# Antibody substitutions at a helical site on a PilT domain protein

This site on a PilT domain protein from Actinomycetes posed a problem of mixed chemistry. Its helices carried aliphatic side chains among charged and polar ones, and the adjoining alanine and proline loop could form hydrogen bonds only through its backbone. An antibody Fv had to cover the nonpolar surface while finding partners for the polar groups it took out of water.

All structures and binding effects described here were predicted by computation, not measured.

Target sequence: MSGYVLDDLALSAGLAGTGSEHHRRELSRLLRGAIDGGPALDVPALCLAEATAARPAIAGHLADIIAVAPAGAIDICGLTRTGYLGTLRSHNPHLDWPASHAAMLALATGLPVLTVDSDRYGGVPVNVLSL

Starting Fv: VH: QVQLTESGPGLVAPSQSLSITCTVSGFSLTKYQVHWVRQPPGKGLEWLVVIRYDGITRYNSALKSRLSISKDNSKSQVFLKMNSLQTDDTAMYYCARGAYMLYWGQGTTLTVSS VL: DIELTQSPATLSVTPGDSVSLSCRASQSVMFLLHWYQQKSHESPRLLIKYIDELVSGIPSRFSGSGSGTDFTLSINSVETEDFGMYFCQQGHRLPTTFGGGTKLEIK

Folding the sequences together gives this model.
């Protein structure tokens, strides 16, 4: 029902130490909430790949957290509908592939995208929240 | 009410295999992960393995070659097998639920002795 | 593996004393640090999750603090039922690990 799409910039800011203490605290609050039955977190696979390419430890950290979380709390969302993904990016050429994946999931689910760059998704009819 | 209960053989000879069962109630194994943790007499806690709601498993790498875990969702049971037992595997064996282990079983004692 | 070092190993106190138990991690565990009590012949009991969040039903005399690698469990005005072992646990990386424990005993 409730939840968030967590993009690569939010992952990096919260888990990799590239963000402020505020970003780490807010992601911590969201992770605790999801583990404890609050709003779910959807992580687009391309966003995880992008964050991990910059900081390899992120994938291991998230995998270990997911291993002990209840069903549906934190999901790594794989690629489906790759034609739609390509069409979305074709109509929104400022989106890179991670942002395109996050936008596609947000459009499909109605969930807001959590990011540290609220301007990233301009022109796409998705709700965007700052981490 | 969430409950976990371990059952096992009690006494096993060295080089044999252990099979212990965690029977759960008050929650579904299709929603929550279950851990096994052991505690040698007078010592601290050592995590062994987790089985996820979807059946994926993560093992303590130091013990992975000797451990296997499985479950039967319909019977609400989780099964731990450990091969090639040695005397230093003597411990209390617990099953527990959650990312932090809010719910623990009472434990079952395994003694490995010739 | 992330090692958790608890100190002191034993703490002897009189009921009514206030105490602090230390847990130090070999590397950052972020917010994933939890505290347990274990009495003789019992299963561990979760007291505090996520560094400082008191578990429902646990007395308010228990509190947690710390960040990163240095964590503290505090008991304000120890009661007779508080004597036993205390363990910290990190959930940041698998294998999840426990500290060696602090024994709280009557003086």
């Amino acid at each position: 029902m409730s939840g968030y799409v967590l993009d690569d910039l939010a992952l990096s800011a919260g888990l990799a130490g590239t963000g402020s203490e505020h970003h780490r605290r807010e992601l911590s609050r969201l992770l605790r909430g999801a583990i404890d039955g609050g709003p779910a977190l959807d992580v687009p696979a391309l966003c995880l790949a992008e964050a991990t390419a910059a900081r390899p430890a992120i994938a291991g950290h998230l995998a270990d957290i997911i291993a002990v979380a209840p069903a549906g709390a934190i999901d790594i969302c794989g690629l489906t509908r790759t034609g739609y993904l390509g069409t979305l990016r074709s109509h929104n050429p400022h989106l890179d592939w991670p942002a395109s994946h996050a936008a596609m999931l947000a459009l499909a689910t109605g969930l807001p995208v959590l990011t540290v760059d609220s301007d990233r998704y301009g022109g796409v009819p998705v709700n965007v929240l700052s981490l | 009410q969430v409950q976990l209960t371990e059952s096992g053989p009690g006494l096993v000879a060295p080089s044999q295999s252990l099979s212990i069962t965690c029977t759960v109630s008050g929650f579904s194994l299709t929603k929550y992960q279950v851990h096994w943790v052991r505690q040698p007499p007078g010592k601290g806690l050592e995590w062994l393995v987790v089985i996820r709601y979807d059946g994926i498993t993560r093992y303590n790498s130091a013990l992975k070659s000797r451990l296997s875990i499985s479950k039967d969702n319909s019977k609400s049971q989780v099964f731990l097998k450990m091969n090639s037992l040695q005397t230093d595997d003597t411990a209390m064996y617990y099953c527990a639920r959650g990312a932090y282990m809010l719910y623990w079983g009472q434990g079952t004692t395994l003694t490995v002795s010739s | 593996d992330i090692e958790l070092t608890q100190s002191p190993a034993t703490l002897s106190v009189t009921p009514g004393d206030s105490v602090s138990l230390s847990c130090r991690a070999s590397q950052s565990v972020m917010f994933l640090l939890h505290w347990y009590q274990q009495k003789s012949h019992e299963s561990p009991r979760l007291l505090i999750k996520y560094i400082d969040e008191l578990v429902s039903g646990i007395p308010s005399r228990f509190s947690g603090s710390g960040s990163g690698t240095d964590f503290t469990l505090s008991i304000n005005s120890v009661e007779t039922e508080d004597f036993g072992m205390y363990f910290c646990q990190q959930g940041h990386r698998l294998p999840t690990t426990f500290g060696g424990g602090t024994k709280l005993e009557i003086k």

Antibody residues are marked heavy or light and numbered sequentially along each chain; all other residues are the target's. Each trial was compared with the parent sequence, meaning the best design up to that point.

## Trial 1: heavy Tyr53→His

Histidine replaced heavy Tyr53, a CDR-H2 residue that rested against Pro70 and Ala71 in the target's loop. Predicted affinity fell sharply. No reliable model of the complex emerged, so the loss could not be traced to a particular contact.

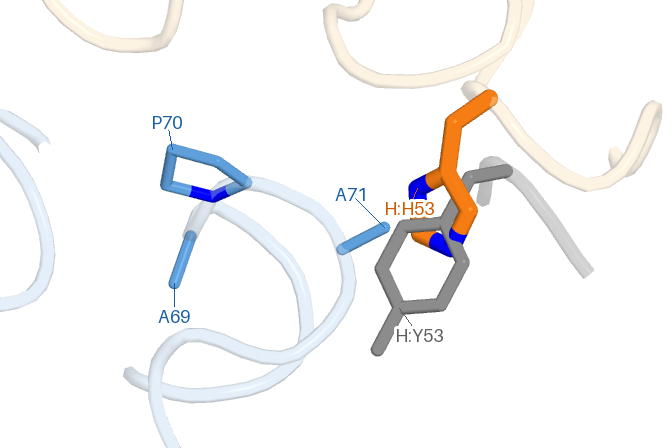
Heavy Tyr53→His, with the old side chain in gray, the new one in orange, and target Ala69, Pro70 and Ala71 in blue. These views use one predicted model apiece and draw its polar contacts as dashes; some don't hold up in repeat predictions, and the text doesn't count them.

## Trial 2: heavy Lys31→Gln

Heavy Lys31 in CDR-H1, whose backbone hydrogen-bonded to that of Ala71, became glutamine. The calculation strongly disfavored the substitution and left the binding geometry uncertain. Glutamine could in principle make the same backbone bond, so that contact did not explain the result.

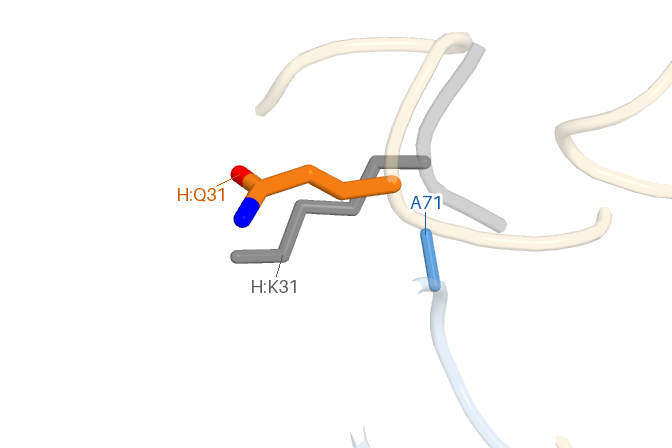
Heavy Lys31→Gln beside target Ala71.

## Trial 3: heavy Thr30→Tyr + light Glu53→Asp + light Arg93→Thr

Before these substitutions, heavy Thr30 only grazed Ala71. Light Glu53 formed a salt bridge with Arg32 while lying near the like-charged Asp36, and light Arg93 lay against His61 and paired with Asp64.

The combination was computed to be unfavorable, and the Fv could not be placed with confidence. Shortening one charged side chain and removing another may have disturbed the salt bridges, but no single substitution could be blamed.

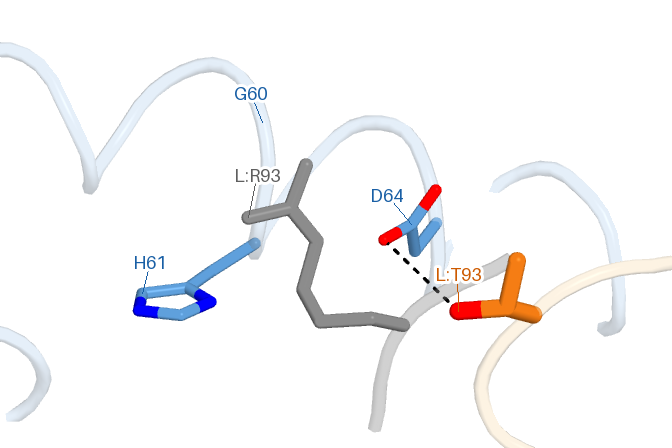
Light Arg93→Thr with target Gly60, His61 and Asp64.

## Trial 4: heavy His35→Gln

Glutamine took the place of heavy His35, which contacted Val68 from CDR-H1. Predicted affinity dropped steeply, and there was no dependable pose to inspect. Possibly the flexible amide was a poor replacement for a flat, rigid ring against the valine.

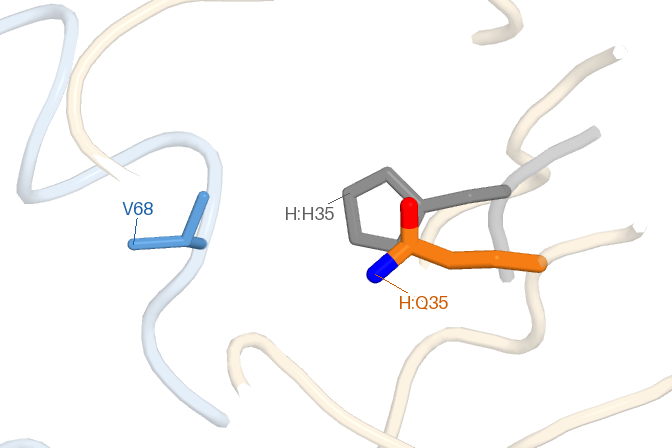
Heavy His35→Gln next to target Val68.

## Trial 5: light Leu32→Met

Light Leu32 in CDR-L1, which leaned on Ile65, was changed to methionine. Predicted affinity rose, and the substitution entered the parent sequence. The methionine contacted Ile35 instead, on the site's other helix. Its longer, unbranched side chain may have adapted better to the nonpolar surface between the helices.

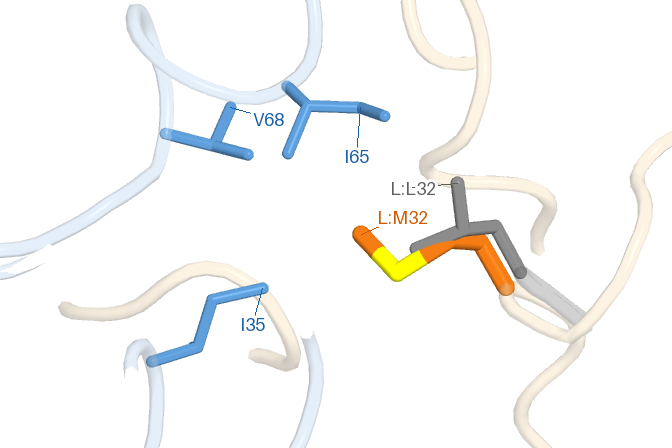
Light Leu32→Met among target Ile35, Ile65 and Val68.

## Trial 6: light Arg93→Gln

In the new parent sequence, light Arg93 in CDR-L3 lay along His61 and Asp64, with a hydrogen bond to the first and a salt bridge to the second. Its replacement by glutamine was disfavored by the calculation. The shorter, neutral residue only brushed Asp64, which suggested that the arginine's interactions had been given up with nothing in return.

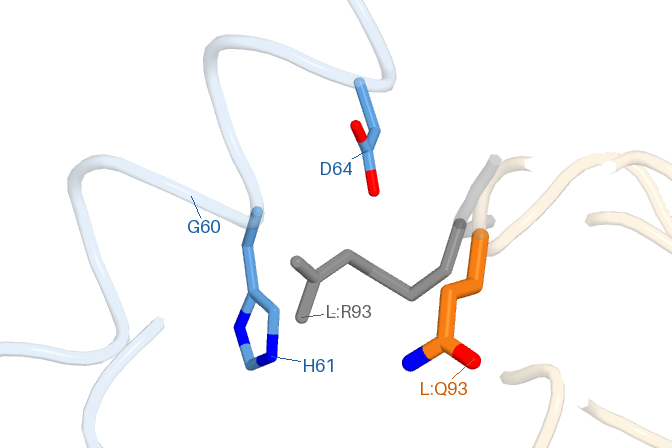
Light Arg93→Gln near target Gly60, His61 and Asp64.

## Trial 7: light Arg93→Tyr

The same arginine, still engaging His61 and Asp64, was next exchanged for tyrosine. This was computed to be highly unfavorable.

The ring rested on Asp64 but offered it no countercharge. Asp64 also lost its salt bridge with heavy Arg58 and its hydrogen bond from the light Leu94 backbone, and heavy Gln33 lost its bond to the Val68 backbone. New contacts from heavy Lys31 to Pro70 and light Met30 to His61 did not compensate. The bulky ring may have shifted the Fv enough to disrupt polar interactions on both chains.

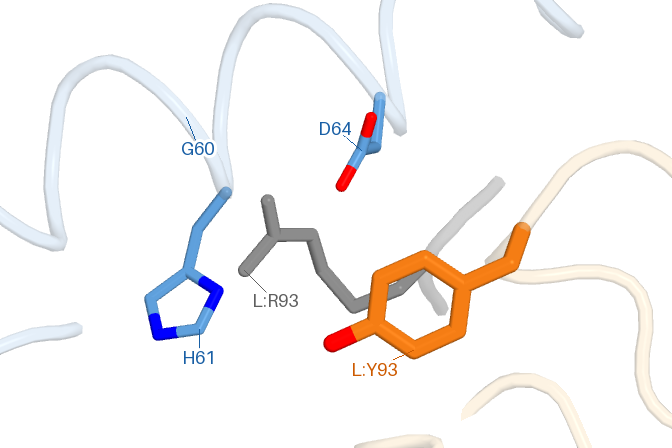
Light Arg93→Tyr alongside target Gly60, His61 and Asp64.

## Trial 8: light Leu94→Ala

Light Leu94, which touched Asp64 and hydrogen-bonded to it through the backbone, was trimmed to alanine. Predicted affinity was essentially unchanged, and the parent sequence kept leucine.

Alanine made no persistent contact. The bond from heavy Gln33 to Val68, the heavy Arg58 salt bridge and the contact of light Met30 with Leu15 also disappeared. In exchange, heavy Arg52 bonded to the Ala67 backbone, heavy Lys31 met Pro70 and light Phe31 met Ile65. Gains and losses apparently balanced.

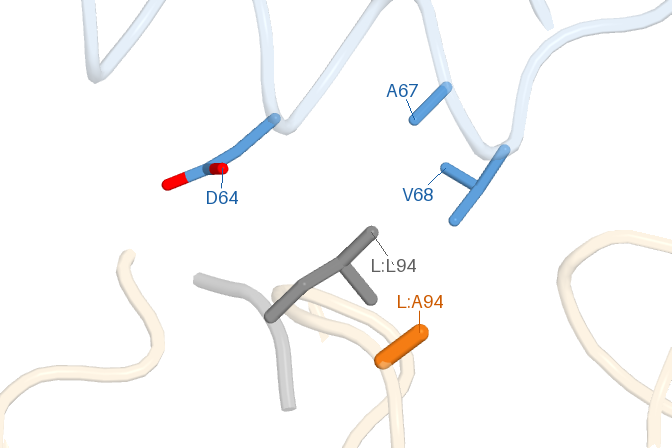
Light Leu94→Ala with target Asp64, Ala67 and Val68.

## Trial 9: light His92→Asn

Asparagine replaced light His92, a CDR-L3 residue that sat against His61. Predicted affinity rose markedly, and the substitution was carried forward with light Met32.

Asparagine kept the contact and added a hydrogen bond to His61, although light Met32 eased away from Ile35. The compact amide probably presented a hydrogen-bonding group at a better distance or angle than the imidazole had.

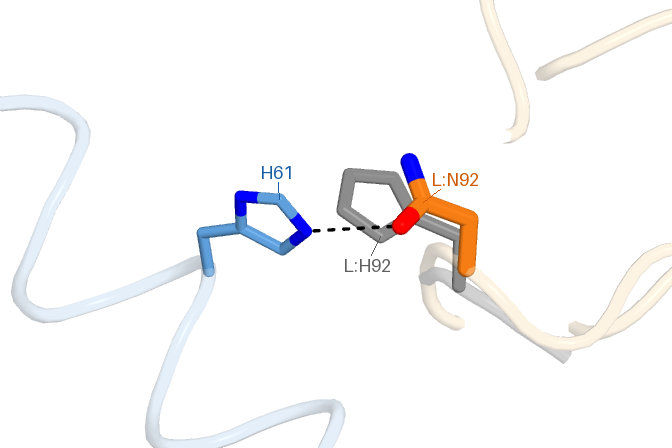
Light His92→Asn beside target His61.

## Trial 10: heavy Arg58→Tyr

Heavy Arg58 in CDR-H2, a salt-bridge partner of Asp64, became tyrosine. The calculation disfavored the change. The tyrosine settled against Ala67, and contact with so small a side chain was presumably worth less than the charge pair it replaced.

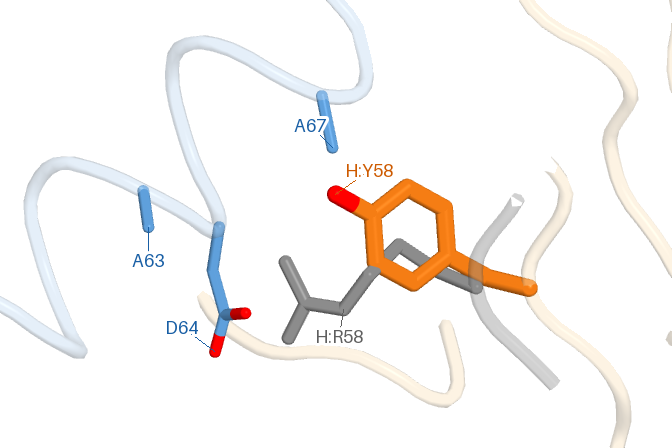
Heavy Arg58→Tyr near target Ala63, Asp64 and Ala67.

## Trial 11: heavy Tyr53→Arg

Heavy Tyr53, still covering Pro70 and Ala71, was changed to arginine. Predicted affinity fell by a wide margin, and the complex could not be modelled reliably. One plausible reason was that a flexible, charged side chain suited this nonpolar stretch of loop less well than a ring did.

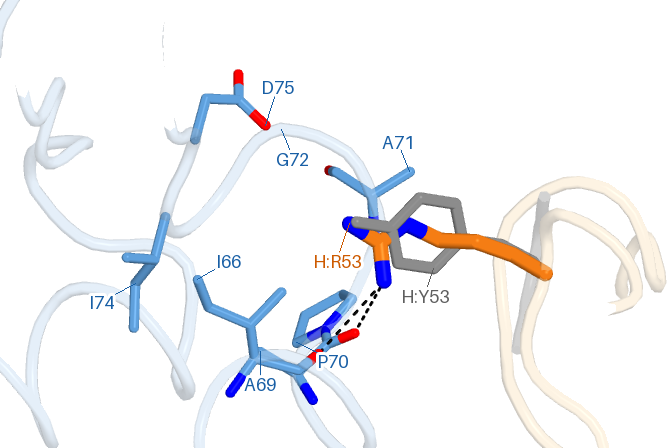
Heavy Tyr53→Arg with nearby target residues including Ala69, Pro70, Ala71 and Asp75.

## Trial 12: heavy Tyr53→His

Histidine again replaced the tyrosine over Pro70 and Ala71, now in a parent sequence containing light Met32 and light Asn92. Predicted affinity stayed about level, and tyrosine was retained.

The smaller ring kept contact with Ala71 but not Pro70. Since the same substitution had been strongly disfavored in trial 1, its cost depended on the rest of the Fv. Better anchoring by the light chain may have made the reduced coverage tolerable.

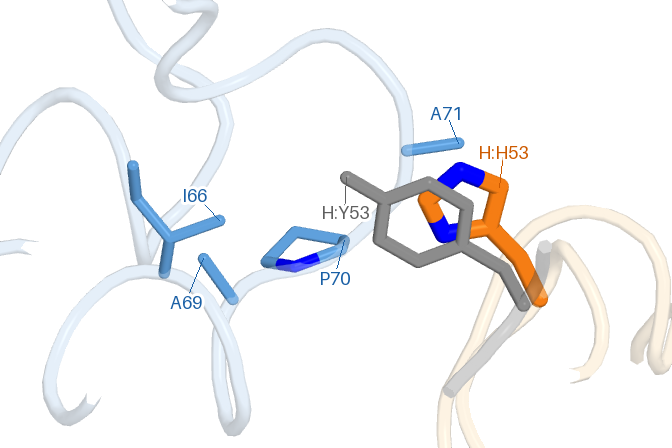
Heavy Tyr53→His with target Ile66, Ala69, Pro70 and Ala71.

## Trial 13: heavy Gly98→Ser + light Tyr50→Trp + light Leu94→Val

Heavy Gly98 in CDR-H3 made only glancing contact with Val68. Light Tyr50 in CDR-L2 lay across Arg32 and Asp36 and hydrogen-bonded to the latter, while light Leu94 had its contact and backbone bond with Asp64. Substituting all three was computed to be very unfavorable.

The tryptophan preserved the Arg32 contact and the Asp36 bond and reached Ile35, but neither the serine nor the valine engaged the target consistently. Light Met32 gained contact with Ile65, and heavy Gln33 stopped resting on Val68. Losses around Asp64 and Val68 may have outweighed the gains, though the individual effects could not be separated.

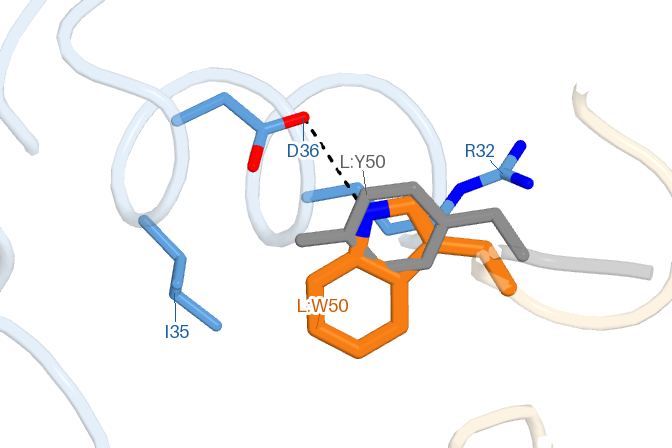
Light Tyr50→Trp with target Arg32, Ile35 and Asp36.

## Trial 14: heavy Lys31→Arg + light Met32→Ile + light Leu94→Phe

Of the residues replaced here, heavy Lys31 shared a backbone hydrogen bond with Ala71, light Met32 skimmed Ile35 and Val68, and light Leu94 touched and bonded to Asp64. Predicted affinity fell heavily, and no trustworthy pose was obtained. The β-branched isoleucine or the larger phenylalanine might have fitted poorly against the helices, but the cause remained unresolved.

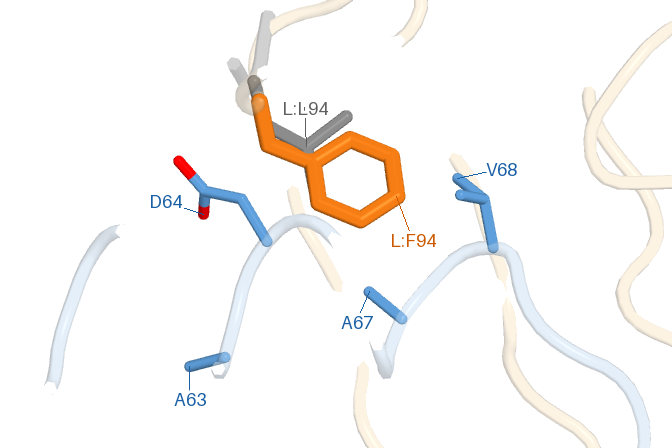
Light Leu94→Phe, superimposed on the parent sequence's pose, with target Ala63, Asp64, Ala67 and Val68.

## Trial 15: heavy Gln33→Asn + light Met30→Phe + light Arg93→Gly

In the parent sequence, heavy Gln33 in CDR-H1 touched Val68 and hydrogen-bonded to its backbone. Light Met30 in CDR-L1 contacted Leu15, and light Arg93 lay on His61 and formed a salt bridge with Asp64. The calculation favored the combined substitutions, and all three were kept.

Heavy Asn33 preserved the bond to Val68, light Phe30 lay against His61, and light Gly93 formed a hydrogen bond with Asp64, backbone to backbone. Heavy Arg52 gained a bond to the Ala67 backbone, light Phe31 reached Ile65, and light Met32 returned to Ile35. Meanwhile, Asp64 lost its salt bridges with light Arg93 and heavy Arg58, and light Asn92 left His61.

Glycine may have let CDR-L3 approach the helix differently while phenylalanine took over the coverage of His61. That could explain why losing the arginine was acceptable here, but the predicted gain belonged to the set as a whole.

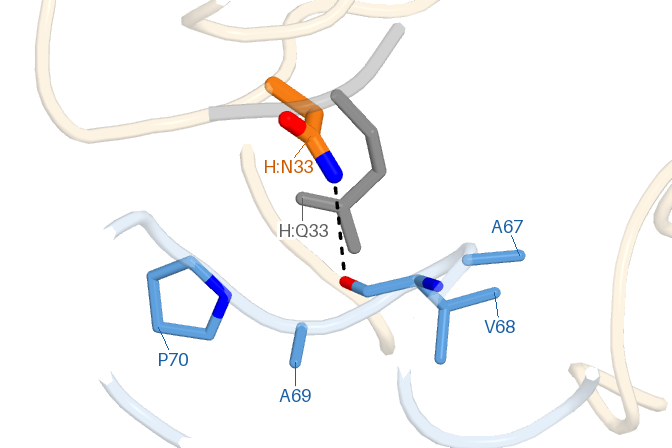
Heavy Gln33→Asn with target Ala67, Val68, Ala69 and Pro70.

## Trial 16: light Gly93→Pro

Proline replaced light Gly93, whose backbone bonded to that of Asp64. The substitution was computed to be strongly unfavorable. Proline touched Asp64 without the hydrogen bond, while heavy Asn33 gained a bond to the Ala69 backbone and light Asn92 met Asp64. Proline lacks an amide hydrogen and restricts backbone angles, and either property could have cost the loop its bond.

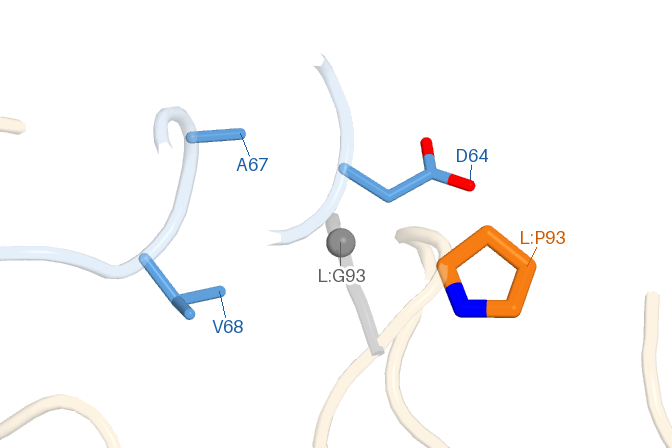
Light Gly93→Pro near target Asp64, Ala67 and Val68.

## Trial 17: light Tyr50→Asp

Light Tyr50, which spanned Arg32 and Asp36 and hydrogen-bonded to Asp36, became aspartate. Predicted affinity dropped greatly, leaving no convincing bound arrangement. The likely reasons were the loss of the ring and repulsion from placing another carboxylate near Asp36 and light Glu53.

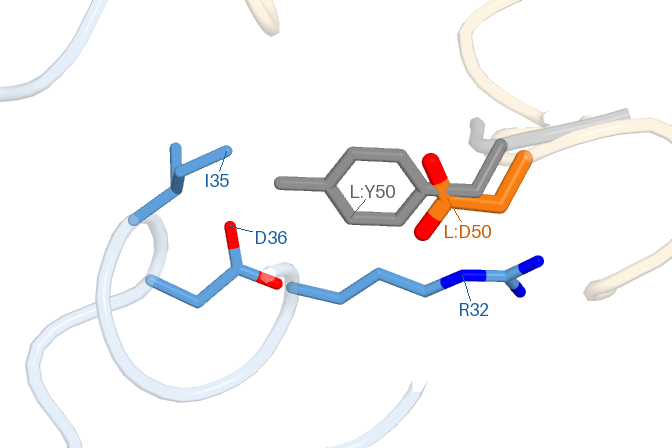
Light Tyr50→Asp, superimposed on the parent sequence's pose, with target Arg32, Ile35 and Asp36.

## The resulting design

The best design was that of trial 15, carrying heavy Gln33→Asn + light Met30→Phe + light Leu32→Met + light His92→Asn + light Arg93→Gly. Its predicted affinity was far above that of the starting Fv, and its interface was modelled with confidence.

Final Fv: VH: QVQLTESGPGLVAPSQSLSITCTVSGFSLTKYNVHWVRQPPGKGLEWLVVIRYDGITRYNSALKSRLSISKDNSKSQVFLKMNSLQTDDTAMYYCARGAYMLYWGQGTTLTVSS VL: DIELTQSPATLSVTPGDSVSLSCRASQSVFFMLHWYQQKSHESPRLLIKYIDELVSGIPSRFSGSGSGTDFTLSINSVETEDFGMYFCQQGNGLPTTFGGGTKLEIK

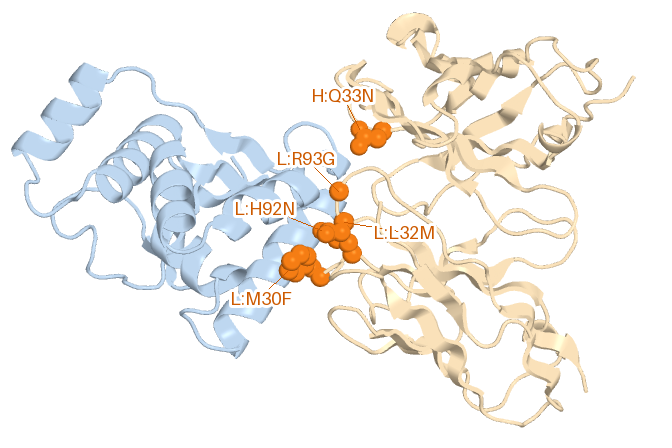
The whole final complex, with the target in pale blue, the Fv in pale orange and the side chains that differ from the start as orange spheres.

## What the predictions favored

At Arg32 and Asp36, the favored designs combined tyrosines with complementary charges. Light Tyr50 and heavy Tyr100 hydrogen-bonded to Asp36, light Lys49 paired with it, and light Glu53 paired with Arg32. The neighboring nonpolar surface suited an aromatic ring at light 31 and a flexible methionine at light 32.

From Ala67 to Ala71, the predictions favored hydrogen bonds to the target's backbone, supplied by heavy Arg52, heavy Asn33 and the heavy Lys31 backbone. Heavy Tyr32 and heavy Tyr53 covered Pro70 with their rings, while the aliphatic heavy Ala99 and light Leu94 met Val68.

Near His61 and Asp64, a small amide at light 92 gave the largest predicted gain from a single substitution, although its His61 bond did not persist. Light 93 was favored either as a salt-bridging arginine or as a backbone-bonding glycine, the latter tested only alongside light Phe30 and heavy Asn33.

The calculations argued against aspartate at light 50, glutamine, tyrosine or proline at light 93, arginine at heavy 53, tyrosine at heavy 58, and glutamine at heavy 31 or heavy 35. Histidine at heavy 53 was tolerated in only one of two backgrounds, which left tyrosine as the safer ring over the target's loop.